# A helical minibinder against a helix-turn-helix regulator

The starting design is an 84-residue, four-helix minibinder that lays its first helix across a largely hydrophobic surface of the target, a helix-turn-helix transcriptional regulator from Pseudomonadota. Every structure and effect described here is a prediction, with no binding measurements behind it.

Target sequence: MENYSCFALDRTFAALSEPTRRTILNQLVRGQEVTVTELARHLPIKLPTVLKHLNVLTQAGLVEREKRGRTVRVRLTPDPLKEAADWLTRYEGFWTQSLDRLTEIAEAREDAKRSSERKSPPKARGRS

Starting design: SSSKLSSTTLAKFATILLIFAIMDGAEEYQELFDEIEEVFETDDDEEALKKVRRILKKYAARYPNNPKFQRTINALLKIFEALQ

Co-folded model of the target and the binder:
């Protein structure tokens, strides 16, 4: 709970680093429920691999699954995406310097809350 | 070399665009996301770079009435050009 903002953003980017998982989320837009079988029909991969991707998305909090008789239905749970979108909008200046630094910027903001003298964001090239 | 766009960076571009496509519902993000996703099908790195540049510049000019989209696309274009 206390590290929700930092870990949730990292988990969202990690979960969506793979194109199949982005495709799955794109199919779930608008809150429509689809079955696992319906998702697999639109993907060039086999059902066990679809289930592996759904496990990753579930652990990231991006989808949930519900058994309805012999079918499993999947729907989008958008809370981590809302938080990621809010973060990206609020911290535009930080992530536009380097996408690889999003997590570091969030942690640095927690430390910078002590009103320390700002030291050279313009010198961010020190990570050669 | 100084001209690199890693698949990881492109995946982060696509992820940002998907997040905004879902949460804002704006068609501009969805259209750009779809075009960026197609770049992953390109085998040749040099051709993929040309596609990304063309796509980003096209969308930087295309939707002037959406300032949030414009800020997002201009940020992605700036990151892309810095990697060249």
């Amino acid at each position: 709970m206390e590290n929700y903002s930092c870990f949730a953003l990292d988990r969202t980017f990690a979960a969506l680093s793979e194109p199949t998982r982005r495709t799955i989320l794109n199919q779930l837009v608008r809150g429509q429920e689809v079955t696992v079988t319906e998702l697999a029909r639109h993907l060039p991969i086999k059902l066990p691999t679809v289930l592996k991707h759904l496990n990753v998305l579930t652990q990231a909090g991006l989808v949930e699954r519900e058994k309805r008789g012999r079918t499993v239905r999947v729907r989008l749970t958008p809370d981590p995406l809302k938080e990621a979108a809010d973060w990206l909008t609020r911290y535009e200046g930080f992530w536009t310097q380097s996408l690889d630094r999003l997590t570091e910027i969030a942690e640095a903001r927690e430390d910078a809350k002590r009103s320390s003298e700002r030291k050279s964001p313009p010198k961010a090239r020190g990570r050669s | 070399s100084s001209s690199k766009l890693s698949s990881t960076t492109l995946a982060k571009f696509a992820t940002i665009l998907l997040i905004f496509a879902i949460m804002d519902g704006a068609e501009e993000y969805q259209e750009l996301f779809d075009e960026i996703e197609e770049v992953f099908e390109t085998d040749d790195d040099e051709e993929a770079l040309k596609k990304v540049r063309r796509i980003l510049k096209k969308y930087a000019a295309r939707y002037p009435n959406n300032p949030k989209f414009q800020r997002t696309i201009n940020a992605l274009l700036k990151i892309f050009e810095a990697l060249q």

Binder helix 1 reaches from the target's Arg22 and Leu25 across Ala85 and Leu88 to Leu99. Helix 2 flanks it near the target's Arg22 and Asn26, and helix 4 near Glu92, Trp95 and Leu99. Each trial mutates the parent sequence, the best design so far, and is compared with it. Mutations always refer to the binder.

## Helix 1 and its supporting helices

Trial 1 makes p.Ala14Leu, replacing an alanine that rests against the target's Arg22. The predicted effect is strongly negative. No reliable binding mode emerges, probably because leucine is too bulky for a space that suits a methyl group.

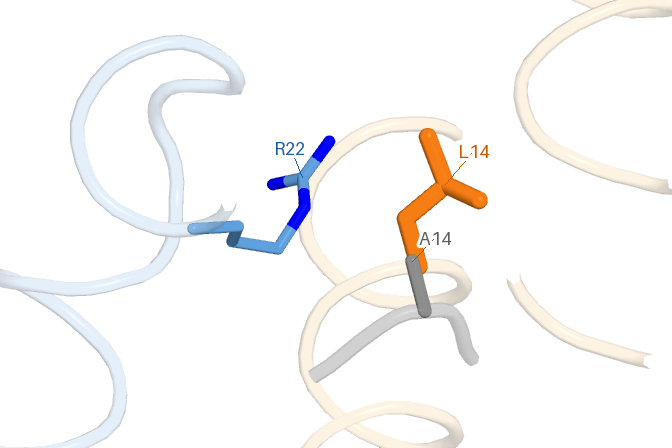
The p.Ala14Leu variant laid onto the parent's pose beside target Arg22, with the old side chain gray, the new one orange and target residues blue. Only one of the repeated predictions is pictured each time, with dashes for its possible hydrogen bonds; the description keeps to bonds found in a majority of the models.

Trial 2 combines p.Met23Gln + p.Glu37Asp + p.Ala75Gly. Met23 lies against the target's Pro78, Leu81, Lys82 and Ala85, Glu37 forms a salt bridge with its Arg22, and Ala75 touches its Trp95. Together they have a large negative predicted effect, leaving the binder's placement uncertain. A more polar side chain, a shorter acid and a helix-weakening glycine could each contribute.

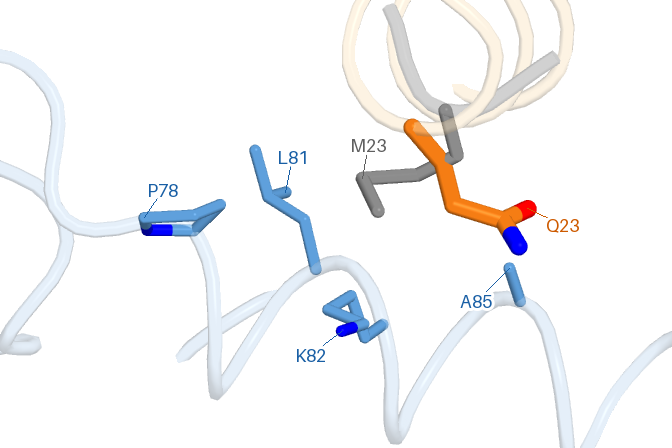
The p.Met23Gln site with target Pro78, Leu81, Lys82 and Ala85.

In trial 3, p.Leu56Gln changes a helix 3 residue that makes no lasting contact with the target. The predicted effect is sharply negative, and the complex cannot be modelled with confidence. Contacts do not explain this, though a polar glutamine may unsettle the binder's own core.

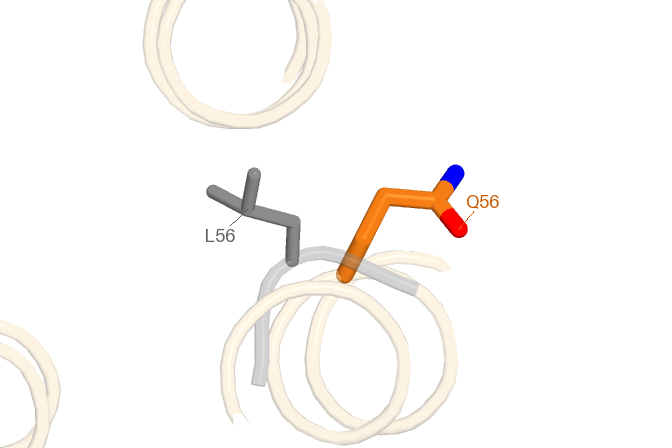
The p.Leu56Gln variant laid onto the parent's pose, with no target residue close enough to draw.

Trial 4 tests p.Ala21Lys, at a helix 1 position that also has no regular partner on the target. Here the predicted effect is very negative. Lys21 hydrogen-bonds to the target's Asn26, while the binder's Gln30 loses its bond to that residue. The lysine may simply displace an existing partner, although that hardly explains so large a drop.

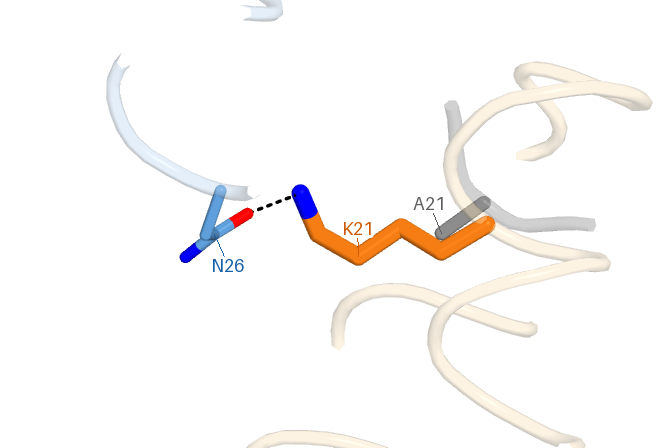
The p.Ala21Lys site near target Asn26, with the old binder laid onto the new pose.

Trial 5 brings p.Phe13Trp + p.Ile19Val + p.Phe20His. On the target, the binder's Phe13 grazes Leu99, Ile19 covers Ala84 and Ala85, and Phe20 covers Ala85 and Leu88. The set has a strongly negative predicted effect and yields no dependable pose. Smaller or more polar side chains plausibly fill this hydrophobic patch less well, but the tryptophan may share the blame.

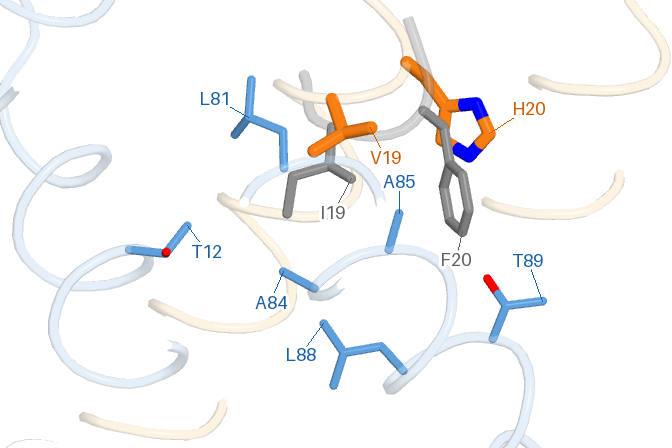
The p.Ile19Val and p.Phe20His sites with target residues including Ala84, Ala85 and Leu88.

Trial 6 joins p.Ala11Asn + p.Ile19Thr + p.Ile79Val. Ala11 only brushes the target's Ser17 and Arg22, Ile19 sits on its pair of alanines, and Ile79 leans on its Thr96 and Leu99. The predicted effect is heavily negative, with no clear docking arrangement. Trimming both isoleucines may cost hydrophobic contact, though the individual mutations cannot be separated here.

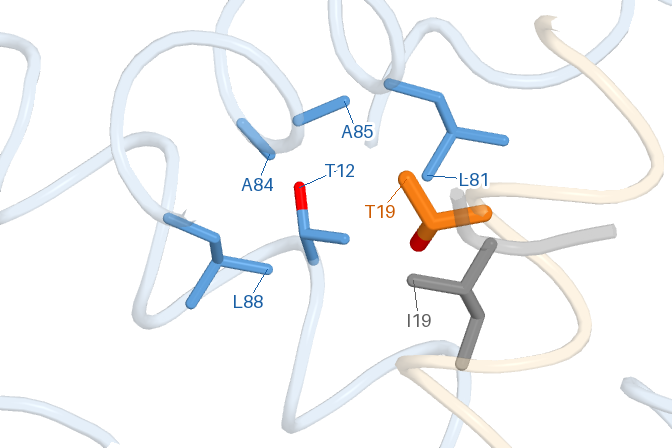
The p.Ile19Thr site with target residues including Leu81, Ala84 and Ala85.

Trial 7 applies p.Lys12Ser + p.Glu37Asp + p.Tyr59His. Lys12 lies along the target's Leu99, Glu37 pairs with its Arg22, and Tyr59 in helix 3 has no persistent target contact. For this combination the predicted effect is far into the negative. The binder finds no convincing position, perhaps because serine and aspartate fall short of the old partners.

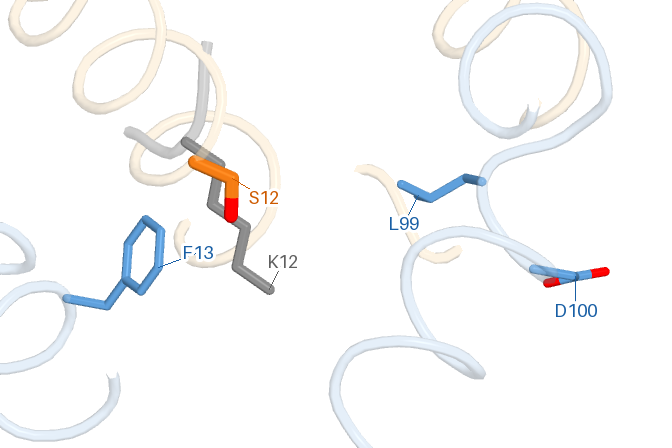
The p.Lys12Ser site with target Phe13, Leu99 and Asp100.

## The flanks of the interface

Trial 8 makes p.Lys68Met in helix 4, where the lysine just skims the target's Thr89. The predicted effect is strongly negative, and the modelled complex becomes unreliable. So faint a contact offers little explanation, though the lost charge may matter.

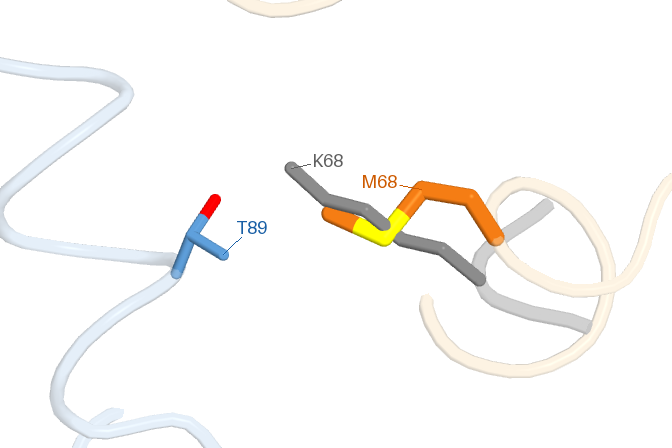
The p.Lys68Met site beside target Thr89.

In trial 9, p.Ile22Leu alters the helix 1 residue nestled against the target's Leu25, Val29 and Leu81. A large negative effect is predicted, without a trustworthy pose. The two side chains are isomers, which suggests that this site depends on isoleucine's branching as well as its hydrophobicity.

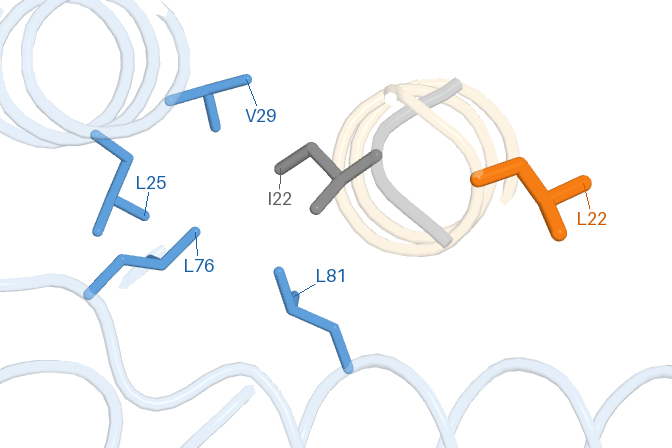
The p.Ile22Leu site with target Leu25, Val29, Leu76 and Leu81.

Trial 10 returns to the lysine near the target's Thr89 with p.Lys68Arg. Its predicted effect is markedly negative. Arg68 finds no stable partner, the binder shifts, and its Lys12 and Ile16 lose contact with the target's Leu99 and Trp95, respectively. Since arginine keeps the positive charge, charge alone cannot explain the preference for lysine.

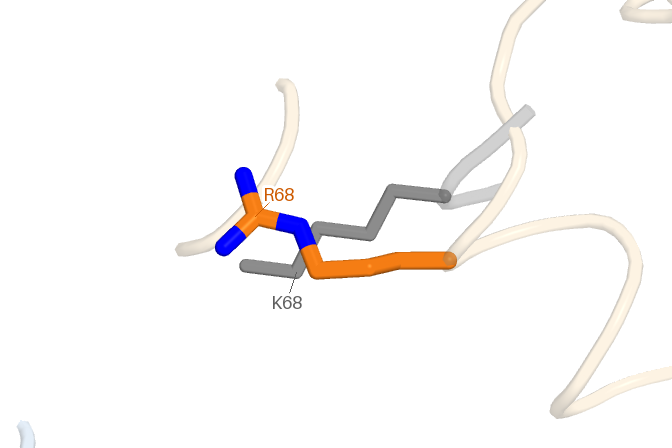
The p.Lys68Arg site, with the old binder laid onto the new pose and no target residue close enough to draw.

Trial 11 takes p.Glu37Asp by itself, shortening the helix 2 acid that pairs with the target's Arg22. The predicted effect is very negative, and no pose is well supported. One methylene less probably leaves the carboxylate out of reach. This mutation could be enough to account for trials 2 and 7, so those say little about their other mutations.

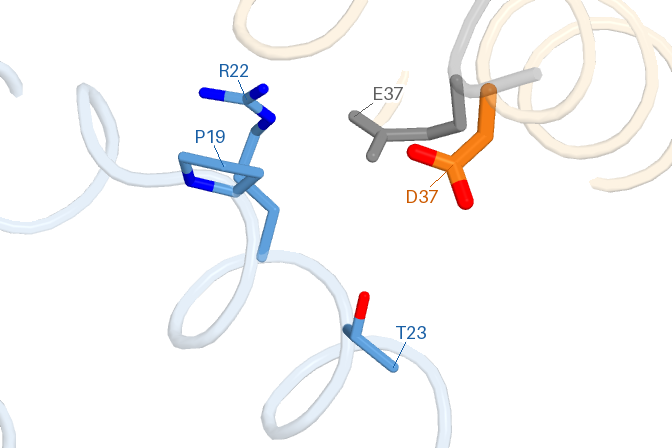
The p.Glu37Asp site with target Pro19, Arg22 and Thr23.

Trial 12 groups p.Phe33Leu + p.Asp34Asn + p.Ile79Leu. On the target, Phe33 presses against Arg22, Asp34 lightly touches Asn26, and Ile79 spans Thr96 and Leu99. The predicted effect proves strongly negative. Leu33 and Asn34 merely graze Asn26, and Leu79 keeps only Leu99, although the binder's Leu18 gains contact with the target's Leu16. Losing the aromatic ring against Arg22 and the contact with Thr96 may both contribute.

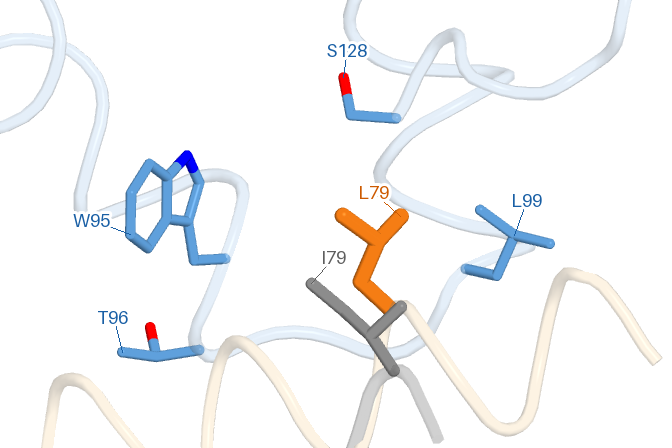
The p.Ile79Leu site with target residues including Trp95, Thr96 and Leu99.

Trial 13 isolates p.Ile79Val, at the same isoleucine between the target's Thr96 and Leu99. Again the predicted effect is large and negative. Val79 retains only Thr96, and new contacts from the binder's Lys12 to the target's Thr103 and from Ile22 to the target's Leu76 do not compensate. Of the side chains tried here, only isoleucine appears shaped to reach both partners.

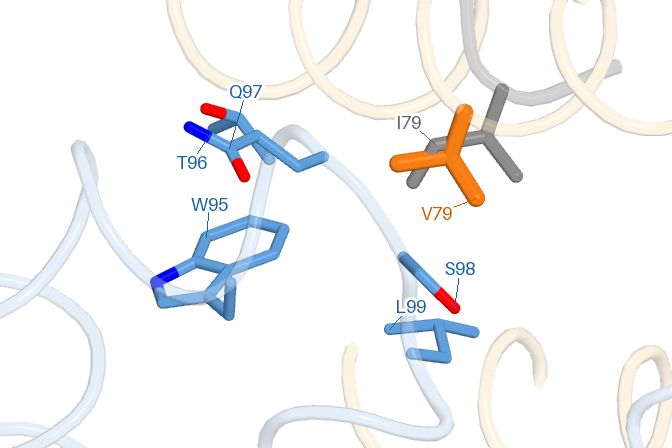
The p.Ile79Val site with target residues including Trp95, Thr96 and Leu99.

## Around the target's Arg22 and Trp95, and the binder's N-terminus

Trial 14 combines p.Ala11Asp + p.Ala21Lys + p.Leu76Phe. Ala11 sits at the fringe of the target's Ser17 and Arg22, Ala21 has no regular partner, and the binder's Leu76 grazes the target's Trp95. The predicted effect is positive, and this variant becomes the parent sequence.

Asp11 now rests on Ser17 and forms a salt bridge with Arg22, Lys21 again takes Asn26 from Gln30, and Phe76 lies against Trp95 and Leu99. The binder's Ala75 loses Trp95, but its Lys12 gains hydrogen bonds to the target's Thr103 and Leu99 backbone, and its Ile16 reaches the target's Leu102. The added charge pairing is a plausible source of the gain, though this trial cannot apportion credit.

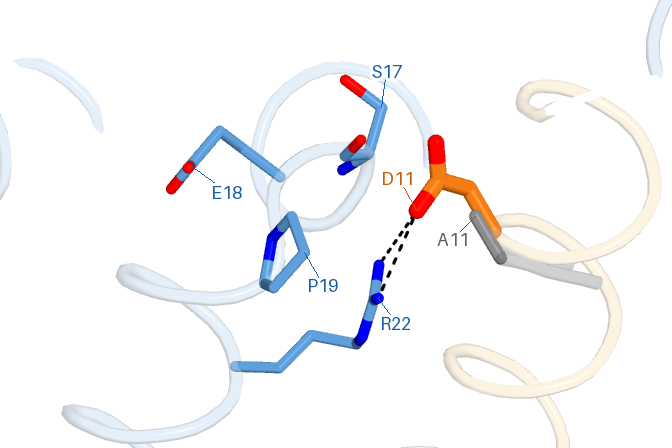
The p.Ala11Asp site with target Ser17, Glu18, Pro19 and Arg22.

Trial 15 adds p.Ser2Ile in the N-terminal loop, where serine has no sustained target contact. The predicted effect is essentially neutral, so the parent sequence stays. Ile2 finds no partner either, which likely explains the indifference. Elsewhere, the binder's Ile22 backbone gains a hydrogen bond to the target's Arg30, and Lys12 loses its bond to the target's Leu99 backbone.

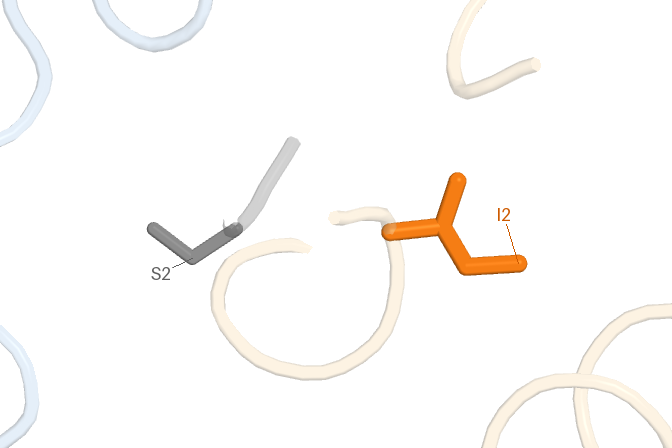
The p.Ser2Ile site, with the old binder laid onto the new pose and no target residue close enough to draw.

Trial 16 makes p.Phe76Leu, removing the ring that lies on the target's Trp95 and Leu99 and restoring the starting residue. The predicted effect is positive, and the mutation is kept. Leu76 hardly touches Trp95, but the binder's Phe13 settles onto Leu99, Asp11 packs against Arg22, and Gln30 regains Asn26. The binder's Lys12 loses its bond to Thr103, and its Phe40 leaves Arg22. The smaller side chain may let its neighbours seat better, and the ring was apparently unnecessary for the earlier gain.

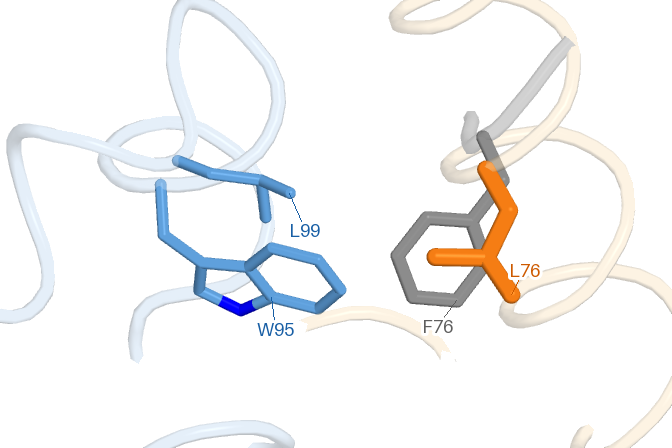
The p.Phe76Leu site with target Trp95 and Leu99.

## What this target wants from a binder

The best design overall carries p.Ala11Asp + p.Ala21Lys. It has a confidently modelled interface and a positive predicted effect relative to the start. Because Lys21 alone is unfavorable, Asp11 probably drives the gain, but it is never tried without Lys21.

Final design: SSSKLSSTTLDKFATILLIFKIMDGAEEYQELFDEIEEVFETDDDEEALKKVRRILKKYAARYPNNPKFQRTINALLKIFEALQ

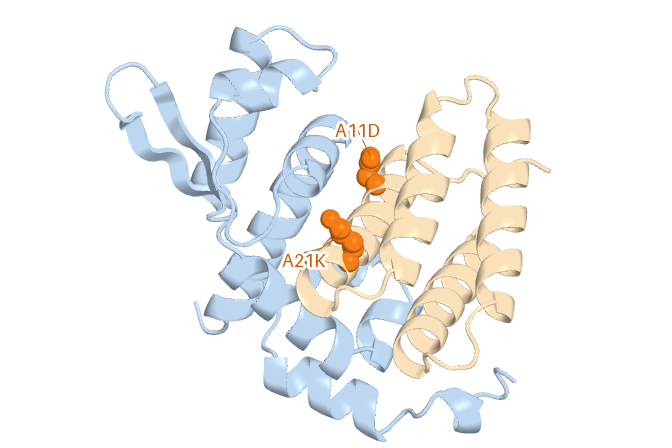
The whole final complex, with the target pale blue, the binder pale orange and the side chains that differ from the start as orange spheres.

The predictions favor a hydrophobic helix 1 face, with the binder's Thr15, Ile16, Leu18, Ile19, Phe20, Ile22 and Met23 covering the target's Phe13, Leu16, Leu25, Leu81, Ala85 and Leu88. Around the target's Arg22, they favor acids at binder positions 11 and 37, the latter with glutamate's reach, and a small alanine at 14, with Phe33 alongside. On the other flank, the favored design has Arg71 paired with the target's Glu92, Lys12 with its Asp100, isoleucine at 79 spanning its Thr96 and Leu99, and leucine rather than phenylalanine at 76.

The changes to avoid, on these predictions, are bulk at binder position 14, glutamine at 56, replacement of Lys68, and seemingly conservative swaps at 22, 37 and 79. Side-chain length and shape appear to count for more here than simply adding contacts.